Side-chain swaps in an antibody against a DUF2218 protein

The antibody Fv in this study covered a mostly helical surface of a DUF2218 domain-containing protein from Actinomycetes, where arginines and histidines lay among aromatic side chains and a few acids. All structures were computed, and each verdict on a design came from a prediction about its interface, with no affinity measured.

The target sequence was: MLRSEARIVTDRPGRYLAQLCRHFSHKITTEWTDERGFADFGFGTCTLLAEDGTLVLLAQGTDEPGLSRVEYVVGDHLERFAARDGLTARWSRPSPT

The starting antibody was: VH: QVELVQSGAEVKKPGESLKISCKGSGYTFTDSRIGWVRQAPGKGLEWMGEIDPLIDWTEYSPSFQGQVTISADKSISTAYLQWSSLKASDTAMYYCARAKRGGTYLDYWGQGTLVTVSS VL: DIALTQPASVSGSPGQSITISCTGTSSDPGDDYFISWYQQHPGKAPKLMIYEDSKRASGVSNRFSGSKSGNTASLTISGLQAEDEADYYCSSDDIYNLIYVFGGGTKLTVL

This is the structural model for those sequences.
């Protein structure tokens, strides 16, 4: 599994988690609580965590195109929901182990 | 210069199919989304839905979900709006419009395609 | 869901300033959303005038300005000219569903 992470500093991580999960739930399998969300796009997945002052996005894909699609879909939607706050998703990929 | 050029006006009968096009030029087509906006005669603007052509991701207004199909062919920088069976109430002007990825506004618009559906 | 309410019409004389309002209706009055404004002359495509509440689109005259206070956005046209006669639409994303919403439009008449 290929992985990618984005950490977004915000005073409203739970709000954006809920907005993203509610939006995606109309189209794909999505589950969430106040602190954790999970979305299965088919071509990959995203886990969302609302931590103190931070929204954490954990994207996974079985291949590079799948992971890239998750990054683009989730990033685009976050940036639109959070346009007034000017938030962006900056993805980083860990070194292979 | 950014330009969106739409296919020509259509006169159709109820029950016929139709696919109209929107070709983008002057920018990298896959860097932006394409939305479709309807304007019935003498009425306001209604957002129908959009496509992100890089990743083939579509979204529809609830009012239009299941009523139309939005698609794109990124190899020719073209987005499409399609009906499988037209109704007289589909008579309207249809605009395509561009939004940058992550953006919340429609910065460039096509010239419009008039679709007339009459028995 | 958000609904955007505009007056159906406004009018002004050449050289005057006029303001067109756009009021959002939402169950959460502190919603974080941007308003855009579009101008449409008869038989023409809409043109982006103002985005992100107050930013002018490229090539738009500085006679056009936008502002937003609370749930009410305003488009102000100073030095009104005959060519400003058009329909004006406000627009926003619905912050709960990412659906673009347009106001009903305002017909500006220059007398």
């Amino acid at each position: 599994m290929l992985r990618s992470e984005a950490r977004i500093v915000t005073d409203r991580p739970g709000r954006y988690l809920a907005q993203l999960c509610r939006h995606f739930s109309h189209k794909i399998t999505t589950e969430w609580t106040d602190e954790r969300g999970f979305a299965d796009f088919g071509f990959g997945t995203c886990t969302l965590l609302a931590e103190d002052g931070t929204l954490v996005l954990l994207a996974q894909g079985t291949d590079e195109p799948g992971l890239s699609r998750v990054e683009y879909v989730v990033g685009d939607h976050l940036e639109r929901f959070a346009a007034r706050d000017g938030l962006t998703a900056r993805w980083s990929r860990p070194s292979p182990t | 210069q950014v330009e969106l050029v739409q296919s020509g006006a259509e006169v159709k009968k109820p029950g016929e199919s139709l696919k109209i096009s929107c070709k983008g030029s002057g920018y990298t087509f896959t860097d932006s989304r394409i939305g479709w906006v309807r304007q019935a005669p003498g009425k306001g603007l209604e957002w129908m839905g959009e496509i992100d052509p890089l990743i083939d991701w579509t979204e529809y207004s609830p009012s239009f979900q299941g009523q139309v199909t939005i698609s794109a062919d990124k190899s020719i920088s073209t987005a499409y709006l399609q009906w499988s069976s037209l109704k007289a109430s589909d008579t309207a002007m249809y605009y395509c419009a561009r939004a940058k990825r992550g953006g919340t506004y429609l910065d460039y618009w096509g010239q419009g395609t008039l679709v007339t559906v009459s028995s | 869901d958000i609904a955007l309410t505009q007056p159906a019409s406004v009018s002004g004389s050449p050289g005057q300033s006029i303001t067109i309002s756009c009021t959002g209706t939402s169950s959460d009055p502190g919603d974080d959303y941007f308003i855009s404004w579009y101008q449409q002359h008869p038989g023409k495509a809409p043109k982006l005038m103002i985005y992100e509440d107050s930013k002018r689109a490229s090539g738009v005259s500085n006679r056009f300005s936008g502002s937003k206070s609370g749930n009410t956005a305003s488009l102000t046209i100073s030095g009104l000219q005959a060519e400003d006669e058009a329909d004006y639409y406000c627009s926003s994303d619905d912050i709960y569903n990412l659906i673009y919403v347009f106001g009903g439009g305002t017909k500006l008449t220059v007398l």

Residues are numbered sequentially along each chain. Those marked heavy or light belong to the antibody, and the rest to the target. Each design was made from, and compared with, the best one so far, called the template.

The first swap, heavy I55E in CDR-H2, was predicted to weaken binding. Isoleucine had rested against R69, Y72 and V73, with a backbone hydrogen bond to R69. Glutamate kept all of these except V73, which suggested that a charged side chain was a poor partner for that small nonpolar patch.

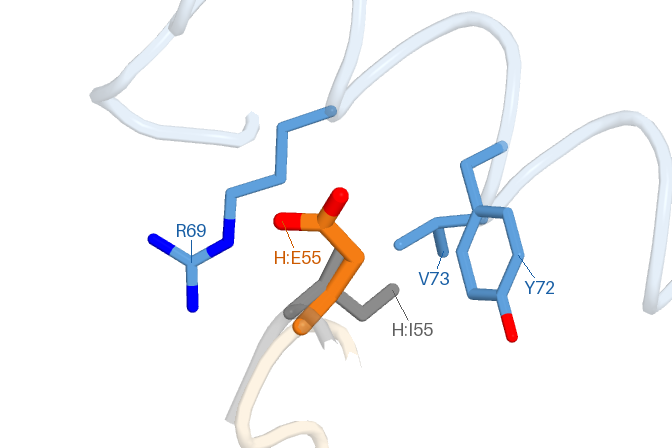
Heavy I55E is shown near R69, Y72 and V73, with the old side chain gray, the new one orange and target residues blue. The close-ups each come from a single predicted structure, whose polar contacts are dashed; some don't hold up in repeat predictions, and the text doesn't count them.

Computed binding fell sharply with heavy W57G, in the same loop. The tryptophan had lain against F24, K27, F41, F43, V73 and H77, and with glycine the antibody could not be placed reliably. The broad indole ring probably anchored the loop in this largely aromatic cluster.

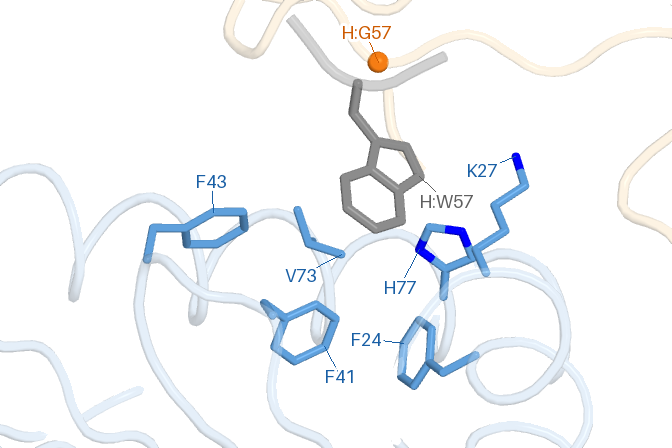
Heavy W57G is shown with target F24, K27, F41, F43, V73 and H77.

Heavy E50Y in CDR-H2 and light L98E in CDR-L3 were together predicted to be tolerated, and the template stayed. At heavy 50, a salt bridge to R80 became a hydrogen bond. Light 98 still touched H23, but exchanged its packing against H77, R80 and F81 for a hydrogen bond to H26. The new polar contacts may have offset the losses, though neither swap was tested alone.

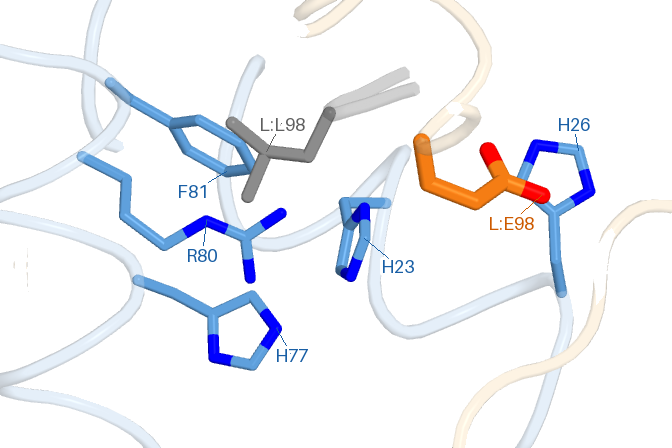
Light L98E is shown among target H23, H26, H77, R80 and F81.

Heavy R33D, a charge reversal in CDR-H1, was predicted to be severely damaging. Arginine had formed a salt bridge with D76 and leaned on R80 despite their shared charge. The variant gave no dependable model of the complex. Aspartate plausibly repelled D76, which already had heavy D52 nearby, and was too short to replace the packing.

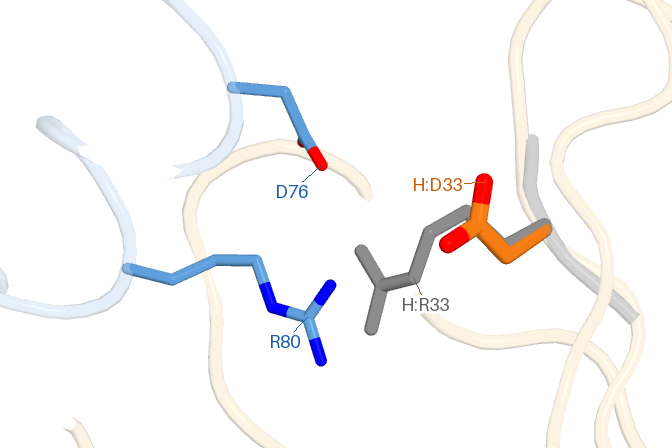
Heavy R33D is laid onto the template's pose beside target D76 and R80.

With light F34W in CDR-L1, computed binding hardly moved, and the swap was not kept. Both rings lay against A83 and R84, so the larger one found no new partner. Elsewhere, heavy R33 lost its salt bridge to D76 without an evident net cost.

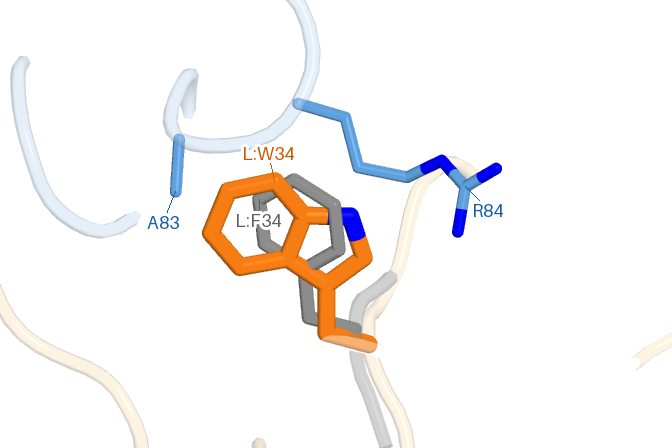
Light F34W is shown against target A83 and R84.

Heavy D56W in CDR-H2 was predicted to be neutral and was set aside. Aspartate and tryptophan each only grazed R69, so this position seemed too peripheral for size or charge to matter much.

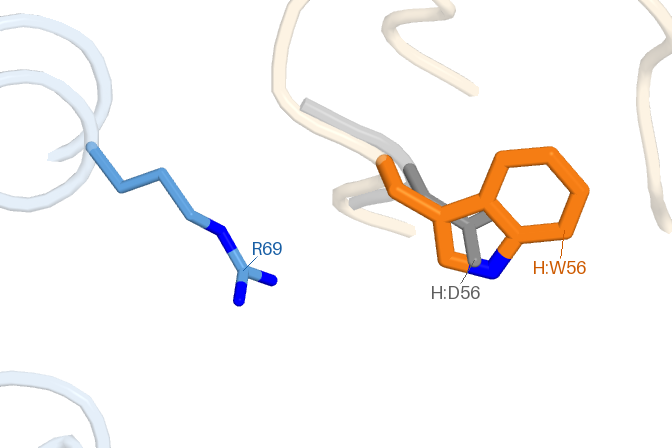
Heavy D56W is shown next to target R69.

Heavy W57A was predicted to impair binding greatly. As with glycine, no trustworthy placement emerged once the ring was removed from the cluster around F24, F41 and F43. Because alanine makes a backbone less flexible than glycine does, the missing bulk was the likelier cause of both results.

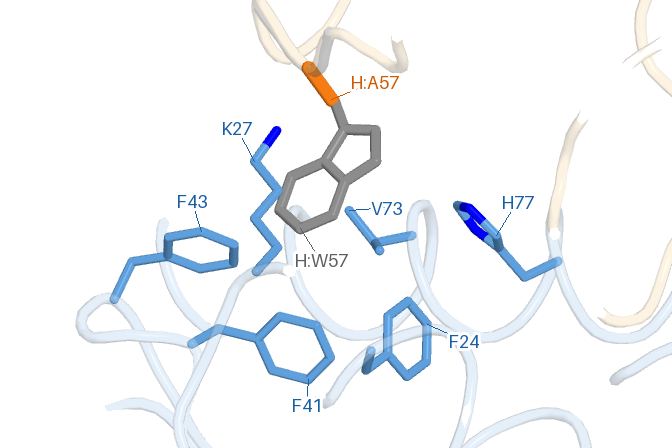
Heavy W57A is overlaid on the template's pose with target F24, K27, F41, F43, V73 and H77.

Computed binding went up with light I95S in CDR-L3, and this design became the template. Isoleucine had made a backbone hydrogen bond to Q19, whereas serine only brushed Q19, R22 and F81. These contacts did not explain the gain, although a small polar group may have suited this partly polar edge.

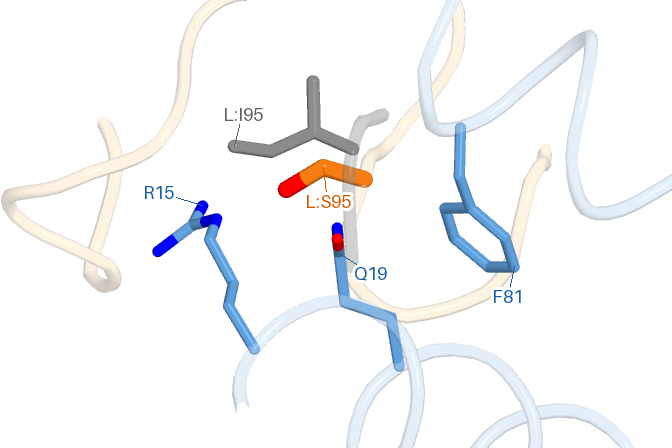
Light I95S is shown with target R15, Q19 and F81.

Light N97G, in the same loop, was predicted to make little difference and was not adopted. The backbone hydrogen bond to H23 survived, while the bond to H26 disappeared with the side chain. That second bond apparently contributed little, as often happens when water can take a partner's place.

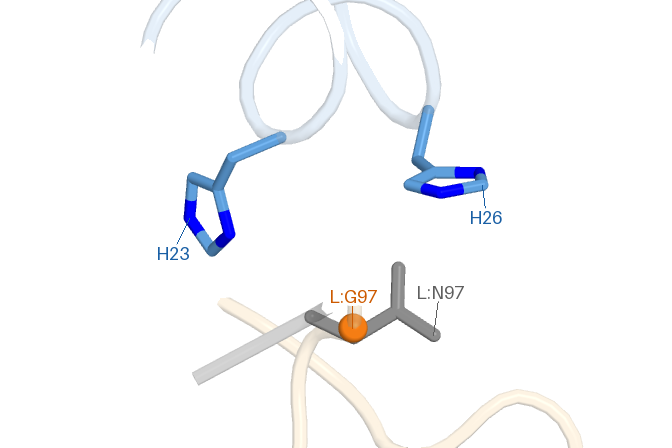
Light N97G is shown beside target H23 and H26.

The CDR-L1 swap light D32H was predicted to weaken binding. In the template, aspartate had packed against R84 and formed a salt bridge with it, though close to the like-charged D85. Histidine kept the packing and also touched and hydrogen-bonded to R12, but lost the salt bridge. A negative charge therefore seemed more useful near these arginines than the added contact.

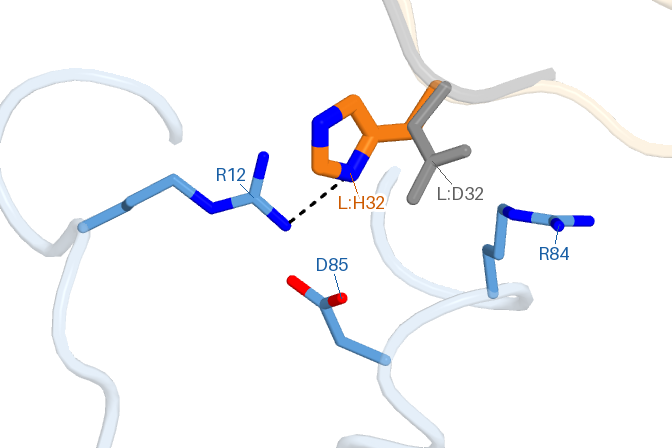
Light D32H is shown with target R12, R84 and D85.

Heavy I55T was predicted to improve binding and joined light I95S in the template. Threonine kept the backbone hydrogen bond to R69 and the contact with V73, while giving up packing against R69 and Y72. Like isoleucine, and unlike glutamate, it branches near the backbone, a shape that may have suited V73. The gain could also have arisen farther away: light D93 acquired a salt bridge to R80 and light D32 was no longer close to D85, although light D28 lost a salt bridge to R15.

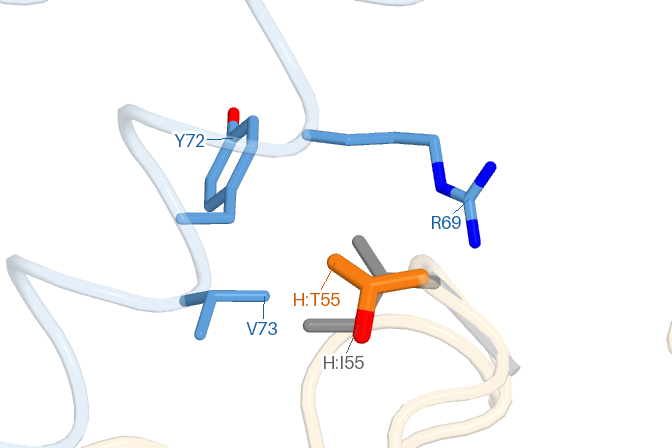
Heavy I55T is shown near target R69, Y72 and V73.

Light G30D in CDR-L1 left computed binding about level, so glycine stayed. Both residues made a backbone hydrogen bond to R15, and the added carboxylate formed no salt bridge.

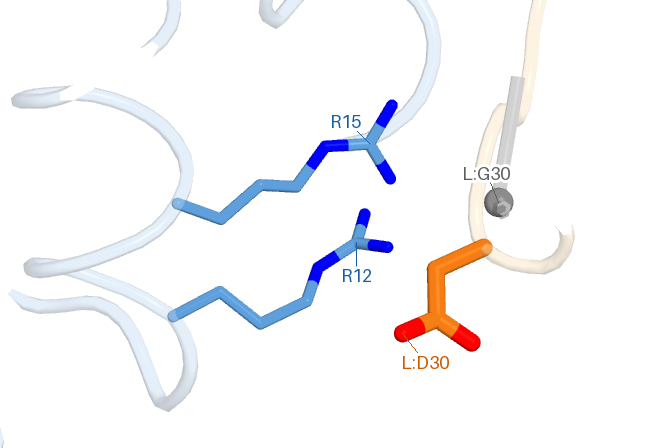
Light G30D is shown with target R12 and R15.

Light N97E was predicted to be tolerated, without displacing the template. Glutamate kept the backbone bond to H23 and made a hydrogen bond to H26, which asparagine lacked in this template. Meanwhile light D32 paired with R12 but approached D85, and light L98 lost its packing against H23. Taken with the glycine result, this suggested that the side chain at light 97 mattered little.

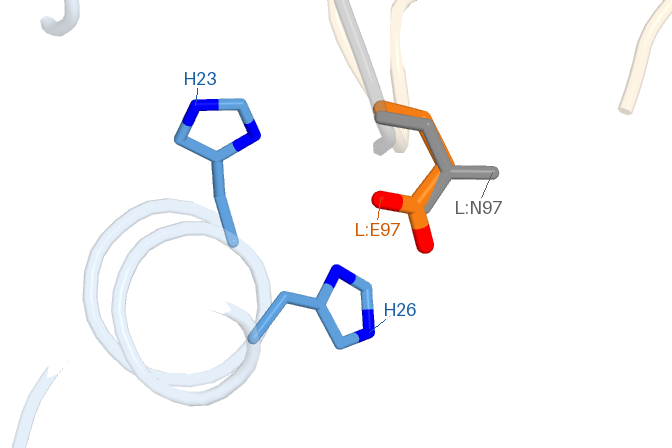
Light N97E is shown beside target H23 and H26.

When heavy R33V in CDR-H1 was combined with heavy G103M in CDR-H3, computed binding went down. Valine made no lasting contact where arginine had engaged D76 and R80, and methionine, like glycine, only skimmed R80. Heavy G102 also lost its backbone hydrogen bond to D76. New salt bridges from heavy R101 to D76 and from light D32 to R12 evidently did not compensate. Loss of the arginine was a plausible cause, but the two swaps were not separated.

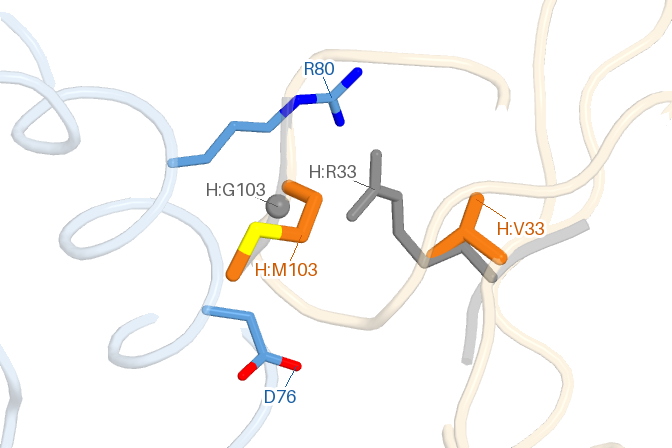
Heavy R33V and heavy G103M are shown with target D76 and R80.

The pairing of heavy G103L with light G30E was predicted to strengthen binding, and both were carried forward. Leucine remained at the fringe of R80. Glutamate kept the backbone hydrogen bond to R15 and added a salt bridge to it, and light D28 regained its own bridge to that arginine. Being one carbon longer, glutamate may have reached where aspartate had not, although neither swap could be credited alone.

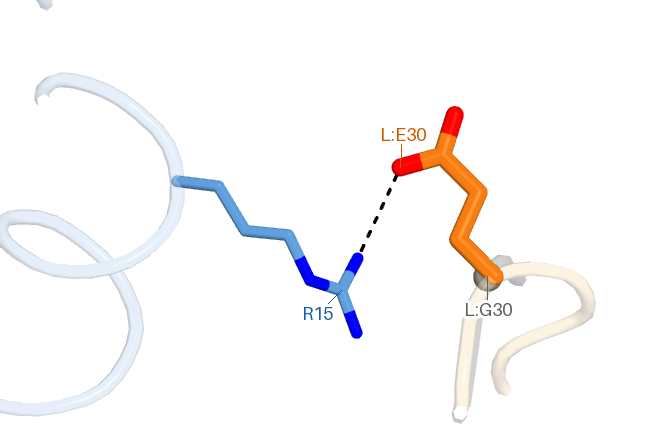
Light G30E is shown next to target R15.

This last design was the best overall, carrying heavy I55T, heavy G103L, light G30E and light I95S. Its interface was modelled with confidence, and it was predicted to bind far better than the starting antibody.

Its sequence was: VH: QVELVQSGAEVKKPGESLKISCKGSGYTFTDSRIGWVRQAPGKGLEWMGEIDPLTDWTEYSPSFQGQVTISADKSISTAYLQWSSLKASDTAMYYCARAKRGLTYLDYWGQGTLVTVSS VL: DIALTQPASVSGSPGQSITISCTGTSSDPEDDYFISWYQQHPGKAPKLMIYEDSKRASGVSNRFSGSKSGNTASLTISGLQAEDEADYYCSSDDSYNLIYVFGGGTKLTVL

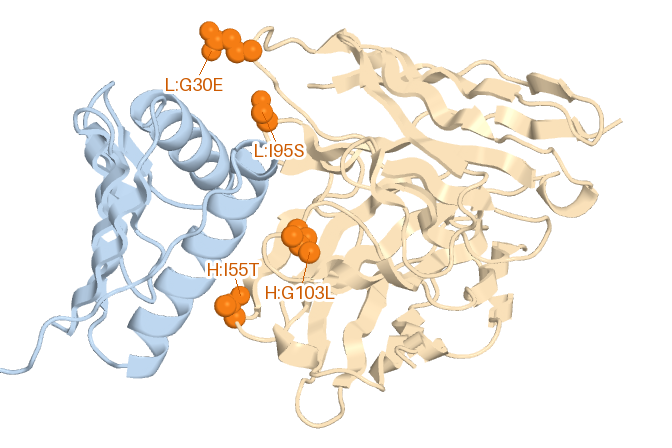
The whole final complex is shown with the target pale blue, the antibody pale orange and side chains that differ from the start as orange spheres.

For this target, the predictions favored above all a tryptophan at heavy 57, against the cluster around F24, F41 and F43, and an arginine at heavy 33, beside D76 and R80. Around these, they favored acidic side chains facing the target's arginines: aspartate at light 32 near R84 and, less certainly, glutamate at light 30 near R15, tested only alongside leucine at heavy 103. Small hydroxyl-bearing residues were preferred at two positions, threonine at heavy 55 against V73 and serine at light 95 near Q19. Heavy 56 and light 97 were indifferent to the swaps tried, and light 34 accepted either aromatic ring. The changes the predictions argued against were shrinking heavy 57, placing an acid at heavy 33 or heavy 55, and giving up the negative charge at light 32.